# Substitutions in a nanobody directed at a bacterial Roadblock/LAMTOR2 protein

The target is a bacterial Roadblock/LAMTOR2 domain-containing protein, and the sequence used may represent one domain of it. The site spans helix, strand and loop residues, mixing hydrophobic side chains with polar and charged ones, several of them acidic.

Target sequence: MTINTAKLESILQNFVTGASDVQGAALVSPDGLPLASSLPGEMDEERVSAMSAAMLSLGERIGSELARGFLDRIFVEGDQGYGILTNCGEYAVLLVLASKAAKQGVLMLEIKRVIPELKAALN

Starting nanobody (VHH) sequence: QLQLVESGGGLVQAGGSMRLSCAASGSIIDQGMGWHRQAPGKQRELVAAIASSITKYDDSVKGRFTISRDNTKNTVYLQMNSLKVEDTAVYYCARLFFGGRGVMYWGQGTQVTVSS

The predicted pose of the binder on its target:
Amino acid sequence: MTINTAKLESILQNFVTGASDVQGAALVSPDGLPLASSLPGEMDEERVSAMSAAMLSLGERIGSELARGFLDRIFVEGDQGYGILTNCGEYAVLLVLASKAAKQGVLMLEIKRVIPELKAALN
Amino acid sequence: QLQLVESGGGLVQAGGSMRLSCAASGSIIDQGMGWHRQAPGKQRELVAAIASSITKYDDSVKGRFTISRDNTKNTVYLQMNSLKVEDTAVYYCARLFFGGRGVMYWGQGTQVTVSS
């Protein structure tokens, strides 16, 4: 698979700057390799990618062990903001970081809109 | 890294039955597992997925195919009944994420040929 990192980063950068209350985004392989990102200042792309893969693994264990079924998304809510992990095509997951001001419904709609662009660029 | 090895494929007459097996090199407990197939000239498509007790199937195989697993043997099965010529494909075992919208690991595939 050949990945156009520059195109993916451009889509993510536009998403982060254009969507309300989105602070960063990262496209990650399910085993933790960074594919593309638009992250705030000092965030380490490799660490963010590894944490995303670990979160996916634990979320799927909860789904299966606790009979929640197939994982749809992971939503982490903290007092400084949100982290959302969702599927992005056959070989990637998307992590979105949002501020505390974000409205969940609007955020989900913005994520839904960007995913087709990312999937097309992943081929 | 999880290794997946399919077996049980071959030639079968339409209306017949076949059972595919997928041996995993490590634990599949609490993992999403499934089967895809790729017919000649077609894209690979999800056929069936299993996570815990939850299953889902492509509409074209519902009622005819059953996915199951044996966690003590780290093995996933696909029971295929009432086979049709259009079921002819290479069948791939897969370790899935997000219910089969993504695939973490693929097997090498096993050929299933349904003759009329």

All structures are computer models, and the effects on binding are predicted from them rather than measured. Residues are numbered sequentially along each chain, not by an antibody scheme. Each candidate is made from and compared with the parent, the best design up to that point.

## 1. Phe98His

Phe98His, in CDR3, is predicted to diminish binding sharply. In the parent, Phe98 rests against target Leu56, Leu71, Asp72, Thr86, Asn87 and Val93, while its backbone hydrogen-bonds to target Glu60. The candidate cannot be placed reliably on the target. Histidine keeps a flat ring but is smaller and more polar, which probably suits the leucine and valine neighbours poorly.

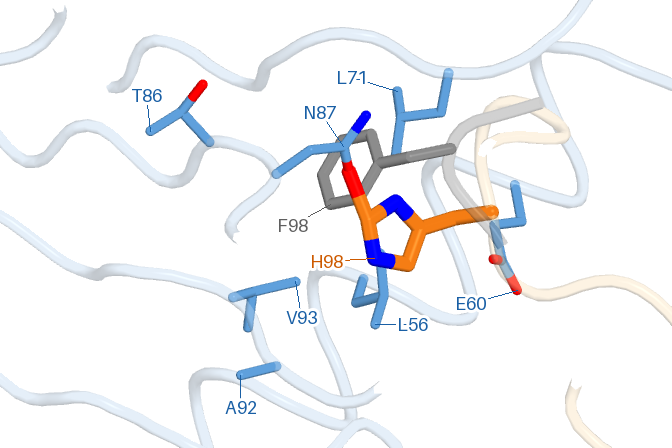
Phe98His, with the old side chain in gray, the new one in orange and target residues including Leu56, Leu71 and Val93 in blue. The close-ups each come from a single predicted structure, whose polar contacts are dashed; only those that persist from model to model count as bonds in the text.

## 2. Phe98Gln/Val103Lys

Together, Phe98Gln/Val103Lys are predicted to diminish binding greatly, and no dependable complex emerges. Glutamine puts a flexible amide where the phenyl ring lies. The parent's Val103 makes a backbone-to-backbone hydrogen bond with target Glu90, which lysine could in principle keep. Any attraction between lysine and that glutamate appears insufficient to rescue the pair.

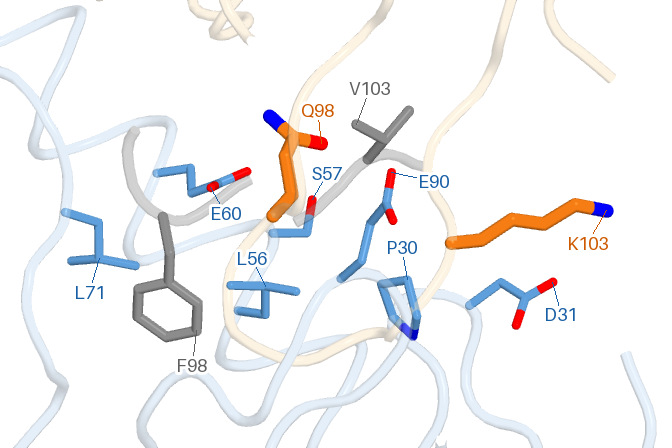
Phe98Gln/Val103Lys overlaid on the parent's pose, with target Leu56, Leu71 and Glu90.

## 3. Arg95Gly/Phe97Pro

A large loss of binding is predicted for Arg95Gly/Phe97Pro. Binder Arg95 only grazes target Glu60, whereas Phe97 fits against target Pro30, Leu56, Tyr91, Ala92 and Val93. The candidate's position is uncertain. Removing the aromatic ring is a plausible cause, although a flexible glycine and a rigid proline could also reshape CDR3.

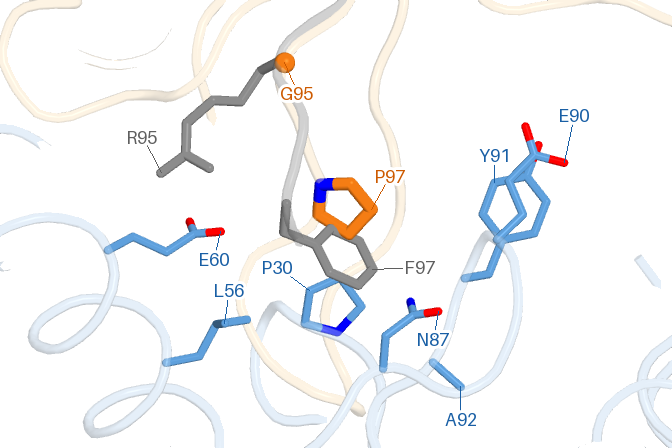
Arg95Gly/Phe97Pro overlaid on the parent's pose, with target Pro30, Glu60 and Tyr91.

## 4. Arg101Leu

Arg101Leu is predicted to diminish binding. The parent's Arg101, in CDR3, forms a salt bridge with Asp72 in a target loop. Leucine offers neither charge nor side-chain hydrogen bonds, so the result suggests that this pairing matters, though the new interface is too uncertain to inspect.

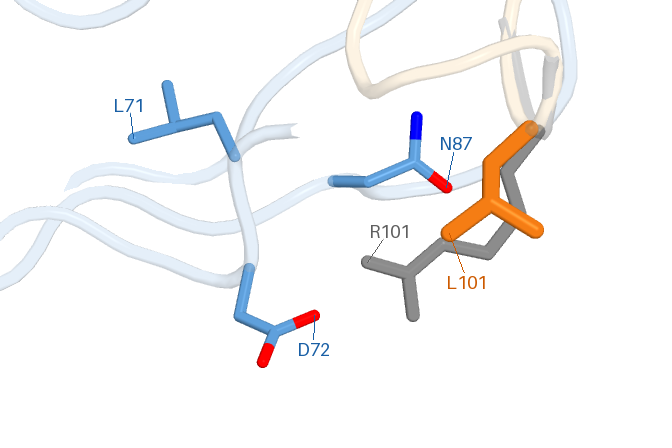
Arg101Leu beside target Leu71, Asp72 and Asn87.

## 5. Phe98Ser/Arg101Lys

With Phe98Ser/Arg101Lys, predicted binding falls steeply and the docking is unresolved. Lysine retains a positive charge that might still reach target Asp72. Serine, however, is far too small to cover the surface under binder Phe98, making it the likelier culprit, although the two effects are not separated.

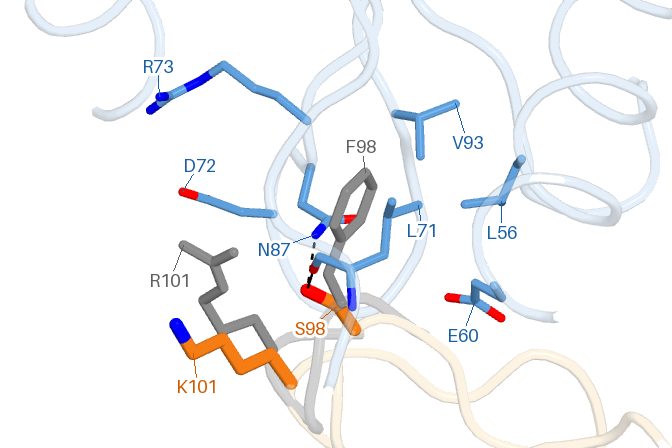
Phe98Ser/Arg101Lys with target Leu56, Leu71, Asp72 and Val93.

## 6. Phe97Tyr/Val103Leu

The Phe97Tyr/Val103Leu pair is predicted to diminish binding. Both changes are conservative: one adds a hydroxyl to the ring lying against target Pro30, Leu56 and Val93, and the other enlarges a side chain near target Glu90. A hydroxyl may be costly to bury among nonpolar groups, but without a trustworthy model neither substitution can be singled out.

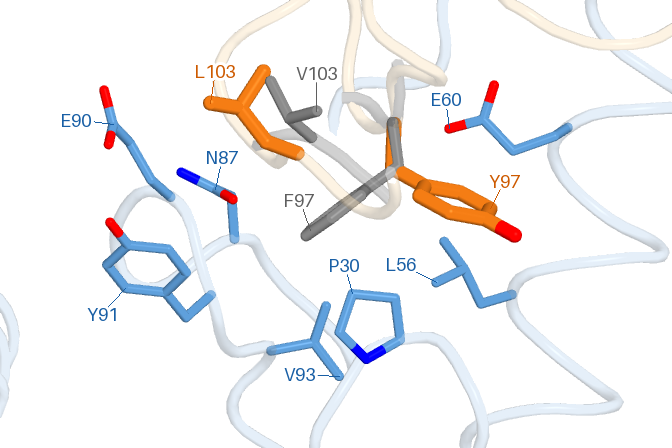
Phe97Tyr/Val103Leu with target Pro30, Leu56, Glu90 and Tyr91.

## 7. Phe98Pro

Phe98Pro is predicted to diminish binding severely, and it yields no well-defined complex. Proline cannot span target Leu56, Leu71 and Val93 as a phenyl ring does. It also constrains the backbone and lacks an amide hydrogen, which probably costs the hydrogen bond to target Glu60.

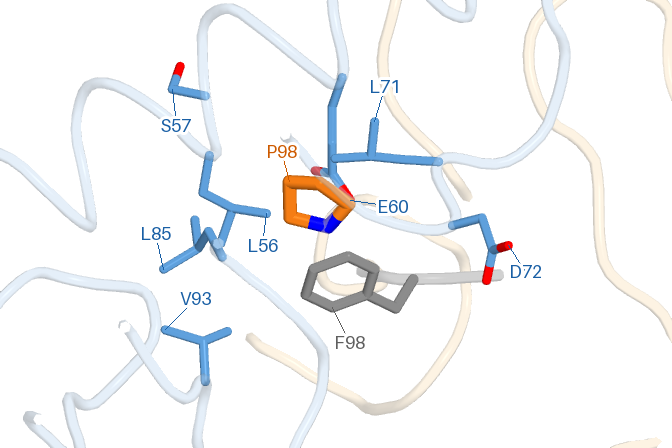
Phe98Pro overlaid on the parent's pose, with target Leu56, Glu60 and Leu71.

## 8. Ile50Thr/Ile54Leu

Ile50Thr/Ile54Leu, in CDR2, is predicted to leave binding essentially unchanged, so the parent is retained. Binder position 50 only brushes target Phe70 with either side chain. Leu54 keeps the isoleucine's contact with Phe70 and also reaches target Ser64 and Gly69, while binder Arg101 gains a hydrogen bond to the backbone of target Leu71. These extra contacts bring no evident benefit.

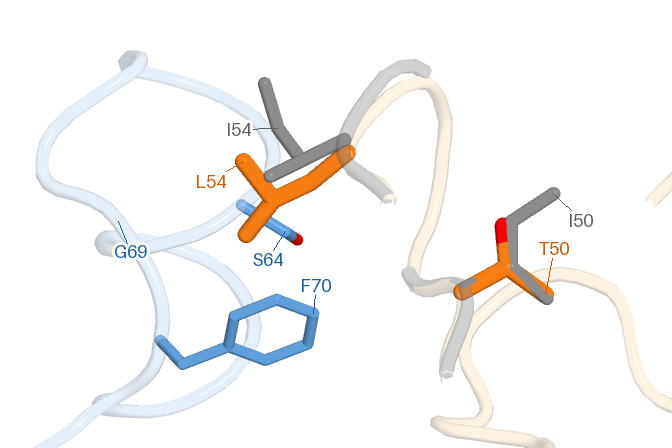
Ile50Thr/Ile54Leu with target Ser64, Gly69 and Phe70, the parent overlaid on the candidate's pose.

## 9. Phe98Lys/Arg101His

Phe98Lys/Arg101His is predicted to diminish binding markedly, leaving the nanobody's placement in doubt. Lysine brings a charge to the largely hydrophobic surroundings of binder position 98. Histidine, shorter than arginine and mostly neutral, is unlikely to preserve the salt bridge to target Asp72. Either change could contribute.

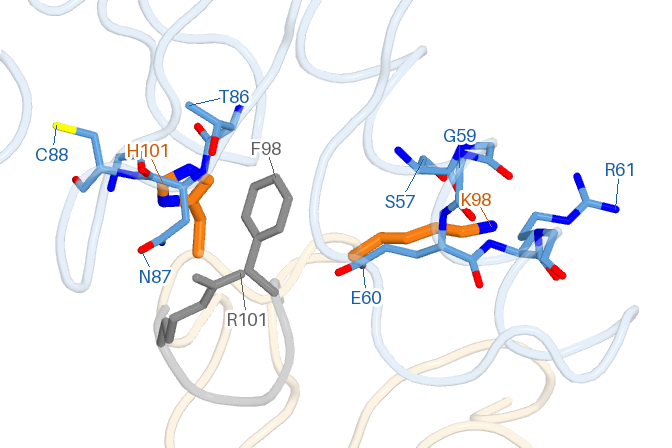
Phe98Lys/Arg101His overlaid on the parent's pose, with target Glu60, Thr86 and Asn87.

## 10. Gly99Met/Gly102Gln

Much weaker binding is predicted for Gly99Met/Gly102Gln. In the parent, Gly99 lightly touches target Phe70 and Leu71, and Gly102 skims target Asn87, Gly89 and Glu90. Such slight contacts do not explain the loss, and the candidate has no reliable geometry. The glycines may let CDR3 turn tightly or approach the target where a side chain would not fit.

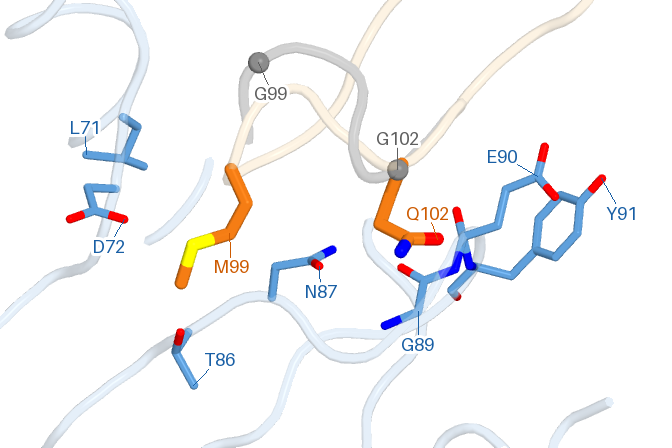
Gly99Met/Gly102Gln overlaid on the parent's pose, with target Leu71, Asn87 and Glu90.

## 11. Ser52Tyr/Phe98Val

Combining Ser52Tyr with Phe98Val is predicted to diminish binding strongly, with no clear bound arrangement. Valine is hydrophobic but short, and probably cannot fill the space of binder Phe98. Tyrosine meanwhile adds bulk where binder Ser52 already meets target Ser64, so crowding may share the blame.

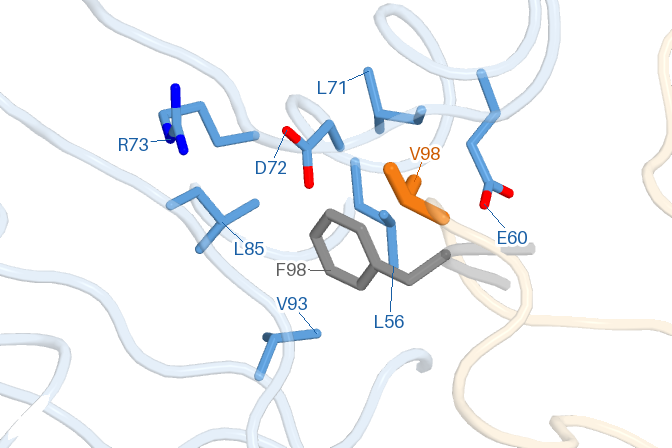
Phe98Val overlaid on the parent's pose, with target Leu56, Leu71 and Val93.

## 12. Arg95Tyr

Predicted binding is diminished by Arg95Tyr. The parent's arginine makes only marginal contact with target Glu60, and the candidate is not placed with confidence, so contacts say little. Losing a positive charge near the glutamate, or disturbing the base of CDR3, might account for the result.

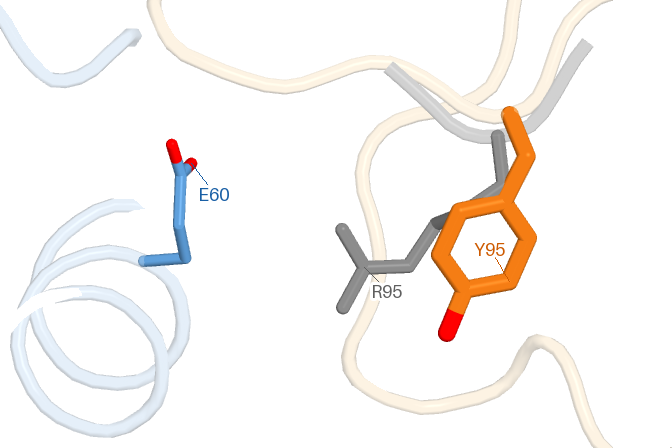
Arg95Tyr beside target Glu60.

## 13. Ala49Phe/Gly102His

Ala49Phe/Gly102His is predicted to diminish binding greatly. Binder Ala49 sits against target Phe70, and binder Gly102 lies close to target Asn87, Gly89 and Glu90. Rings at these small positions may hold the surfaces apart, although the model is too uncertain to show a clash. As in candidate 10, Gly102 is not changed alone.

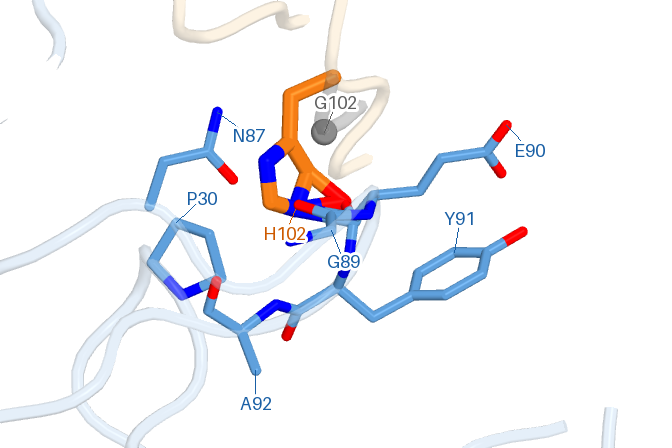
Gly102His with target Asn87, Gly89 and Glu90.

## 14. Asp30Gly/Ile54Gln

Asp30Gly/Ile54Gln is predicted to boost binding, and the candidate becomes the parent. Asp30, in CDR1, contacts target Arg61 but also lies near the like-charged Glu65. Glycine barely meets this helix and plausibly relieves the repulsion.

In CDR2, Gln54 contacts target Gly69 instead of Phe70. Binder Ala51 now reaches target Ser64, and binder Ser52 hydrogen-bonds to that serine through both backbone and side chain. The gain could come from charge relief, the adjusted CDR2 contacts or both.

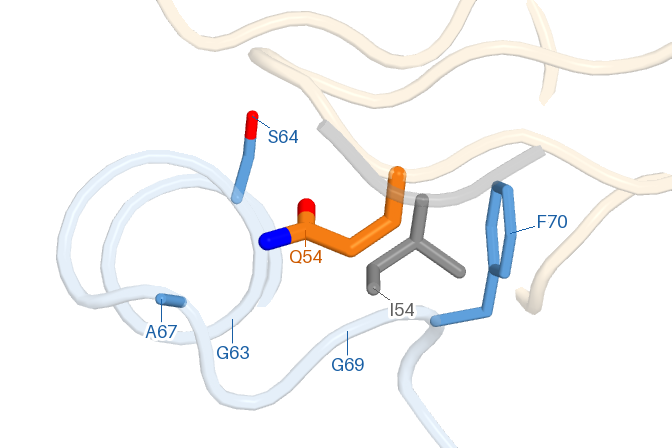
Ile54Gln with target Ser64, Gly69 and Phe70.

## 15. Ser52Gly

A boost in binding is predicted for Ser52Gly, which is carried forward. Glycine gives up the serine's packing and side-chain hydrogen bond with target Ser64 but keeps the backbone hydrogen bond. Elsewhere, binder Arg101 gains packing and a backbone hydrogen bond with target Asn87. The serine hydroxyl thus appears dispensable, and glycine's small size and backbone freedom may let the nanobody settle more favourably.

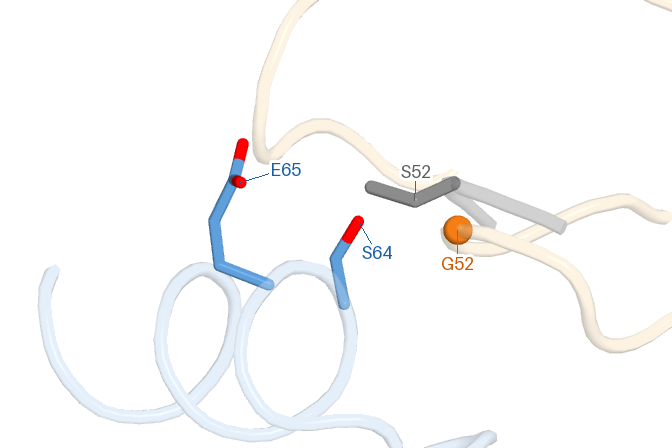
Ser52Gly beside target Ser64 and Glu65.

## 16. Gly30Tyr/Ala51Tyr

Gly30Tyr/Ala51Tyr is predicted to diminish binding sharply. Both tyrosines find partners: Tyr30 lies against target Arg61 and Glu65 and hydrogen-bonds to the latter, while Tyr51 adds target Gly69 to the alanine's contact with Phe70. Binder Phe97 also gains contact with target Glu90.

However, binder Gln54 and Val103 lose their packing against target Gly69 and Glu90, respectively, and binder Arg101 loses its backbone bond to target Asn87. The bulky rings may therefore shift the whole interface at a cost that outweighs their local contacts.

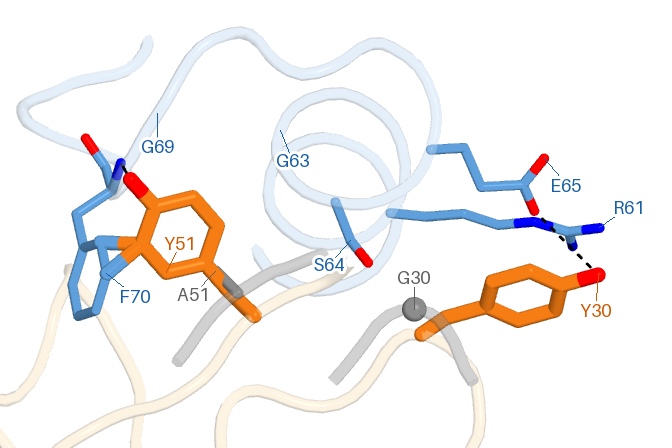
Gly30Tyr/Ala51Tyr with target Arg61, Glu65, Gly69 and Phe70.

## 17. Gly32Thr/Gln54Ile

Gly32Thr/Gln54Ile is predicted to boost binding, and both substitutions enter the parent. Binder Gly32 has no steady target contact, whereas Thr32 hydrogen-bonds to target Glu60 and leans on Phe70, a dual role suited to its hydroxyl and methyl groups. Ile54, the starting residue, regains contact with target Phe70 while keeping Gly69.

Binder Phe98 additionally reaches target Leu85, although Arg101 loses its backbone bond to target Asn87. Fuller enclosure of Phe70 is a reasonable explanation, but the credit cannot be divided between the substitutions.

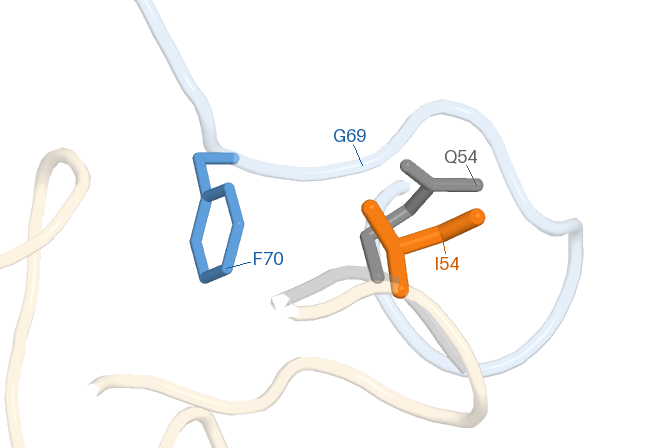
Gln54Ile beside target Gly69 and Phe70.

## 18. Val103Trp

The Val103Trp substitution is predicted to diminish binding. Tryptophan preserves both the backbone hydrogen bond and the packing with target Glu90, and binder Ile54 gains contact with target Ala67. Yet binder Phe97 loses contact with target Ala92, and framework Trp106 loses its hydrogen bond to target Tyr91. The large indole seems to unsettle its neighbours without finding a new partner.

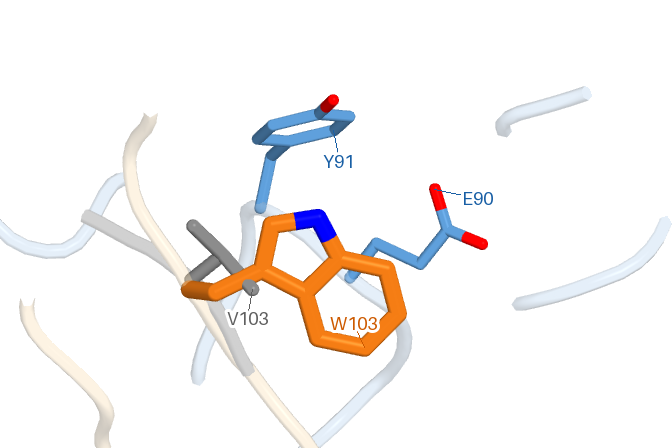
Val103Trp beside target Glu90 and Tyr91.

## 19. Ile50Leu/Phe97Gly

For Ile50Leu/Phe97Gly, predicted binding is greatly diminished and no credible complex is obtained. Binder Ile50 is peripheral to target Phe70, while glycine at 97 removes the entire ring that meets target Pro30, Leu56, Tyr91, Ala92 and Val93. That removal is the likelier cause, though it is not tested alone.

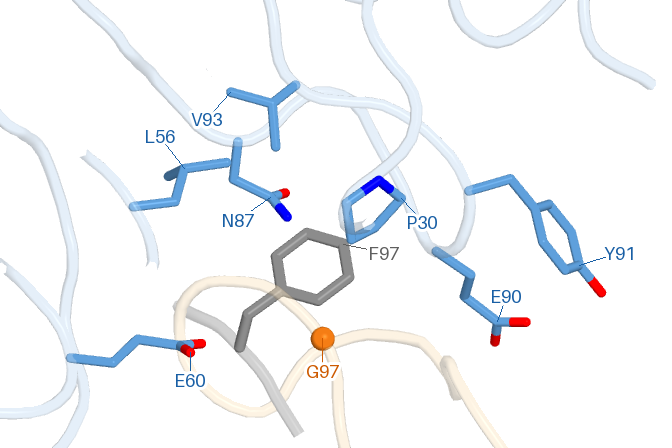
Phe97Gly with target Pro30, Leu56, Tyr91 and Val93.

## The resulting design and the target's preferences

Candidate 17 is the best overall and is predicted to bind far better than the starting design. Its net changes are Asp30Gly/Gly32Thr/Ser52Gly, position 54 having returned to isoleucine.

Final sequence: QLQLVESGGGLVQAGGSMRLSCAASGSIIGQTMGWHRQAPGKQRELVAAIAGSITKYDDSVKGRFTISRDNTKNTVYLQMNSLKVEDTAVYYCARLFFGGRGVMYWGQGTQVTVSS

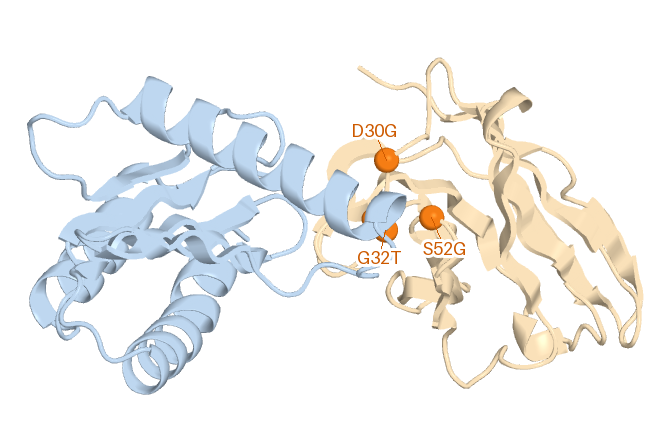
The whole final complex, with the target in pale blue, the nanobody in pale orange and side chains that differ from the start as orange spheres.

The predictions favour a CDR3 with phenylalanines at 97 and 98, covering the hydrophobic surface around target Leu56 and Val93. Every candidate replacing either fares worse, although only position 98 is tested singly. They also favour Arg101 opposite target Asp72, Arg95 near target Glu60, and a compact residue such as valine at 103, whose backbone pairs with target Glu90. Binder Met104 and Trp106 meet target Pro30 and Tyr91, respectively, but are not varied.

A second patch centres on target Phe70, surrounded by binder Thr32, Ala49, Ala51, Ile54 and Lys56. Here the favoured design has small residues at 49 and 51, an aliphatic side chain at 54, a hydrogen-bond donor at 32 for target Glu60, and glycines at 30 and 52 facing the target helix.

The predictions argue against polar, charged or smaller replacements for the two phenylalanines and against tryptophan at binder position 103. On the weaker evidence of paired substitutions, they also discourage an acidic residue near target Glu65, replacement of the CDR3 glycines at 99 and 102, and bulky rings at binder positions 30, 49 and 51.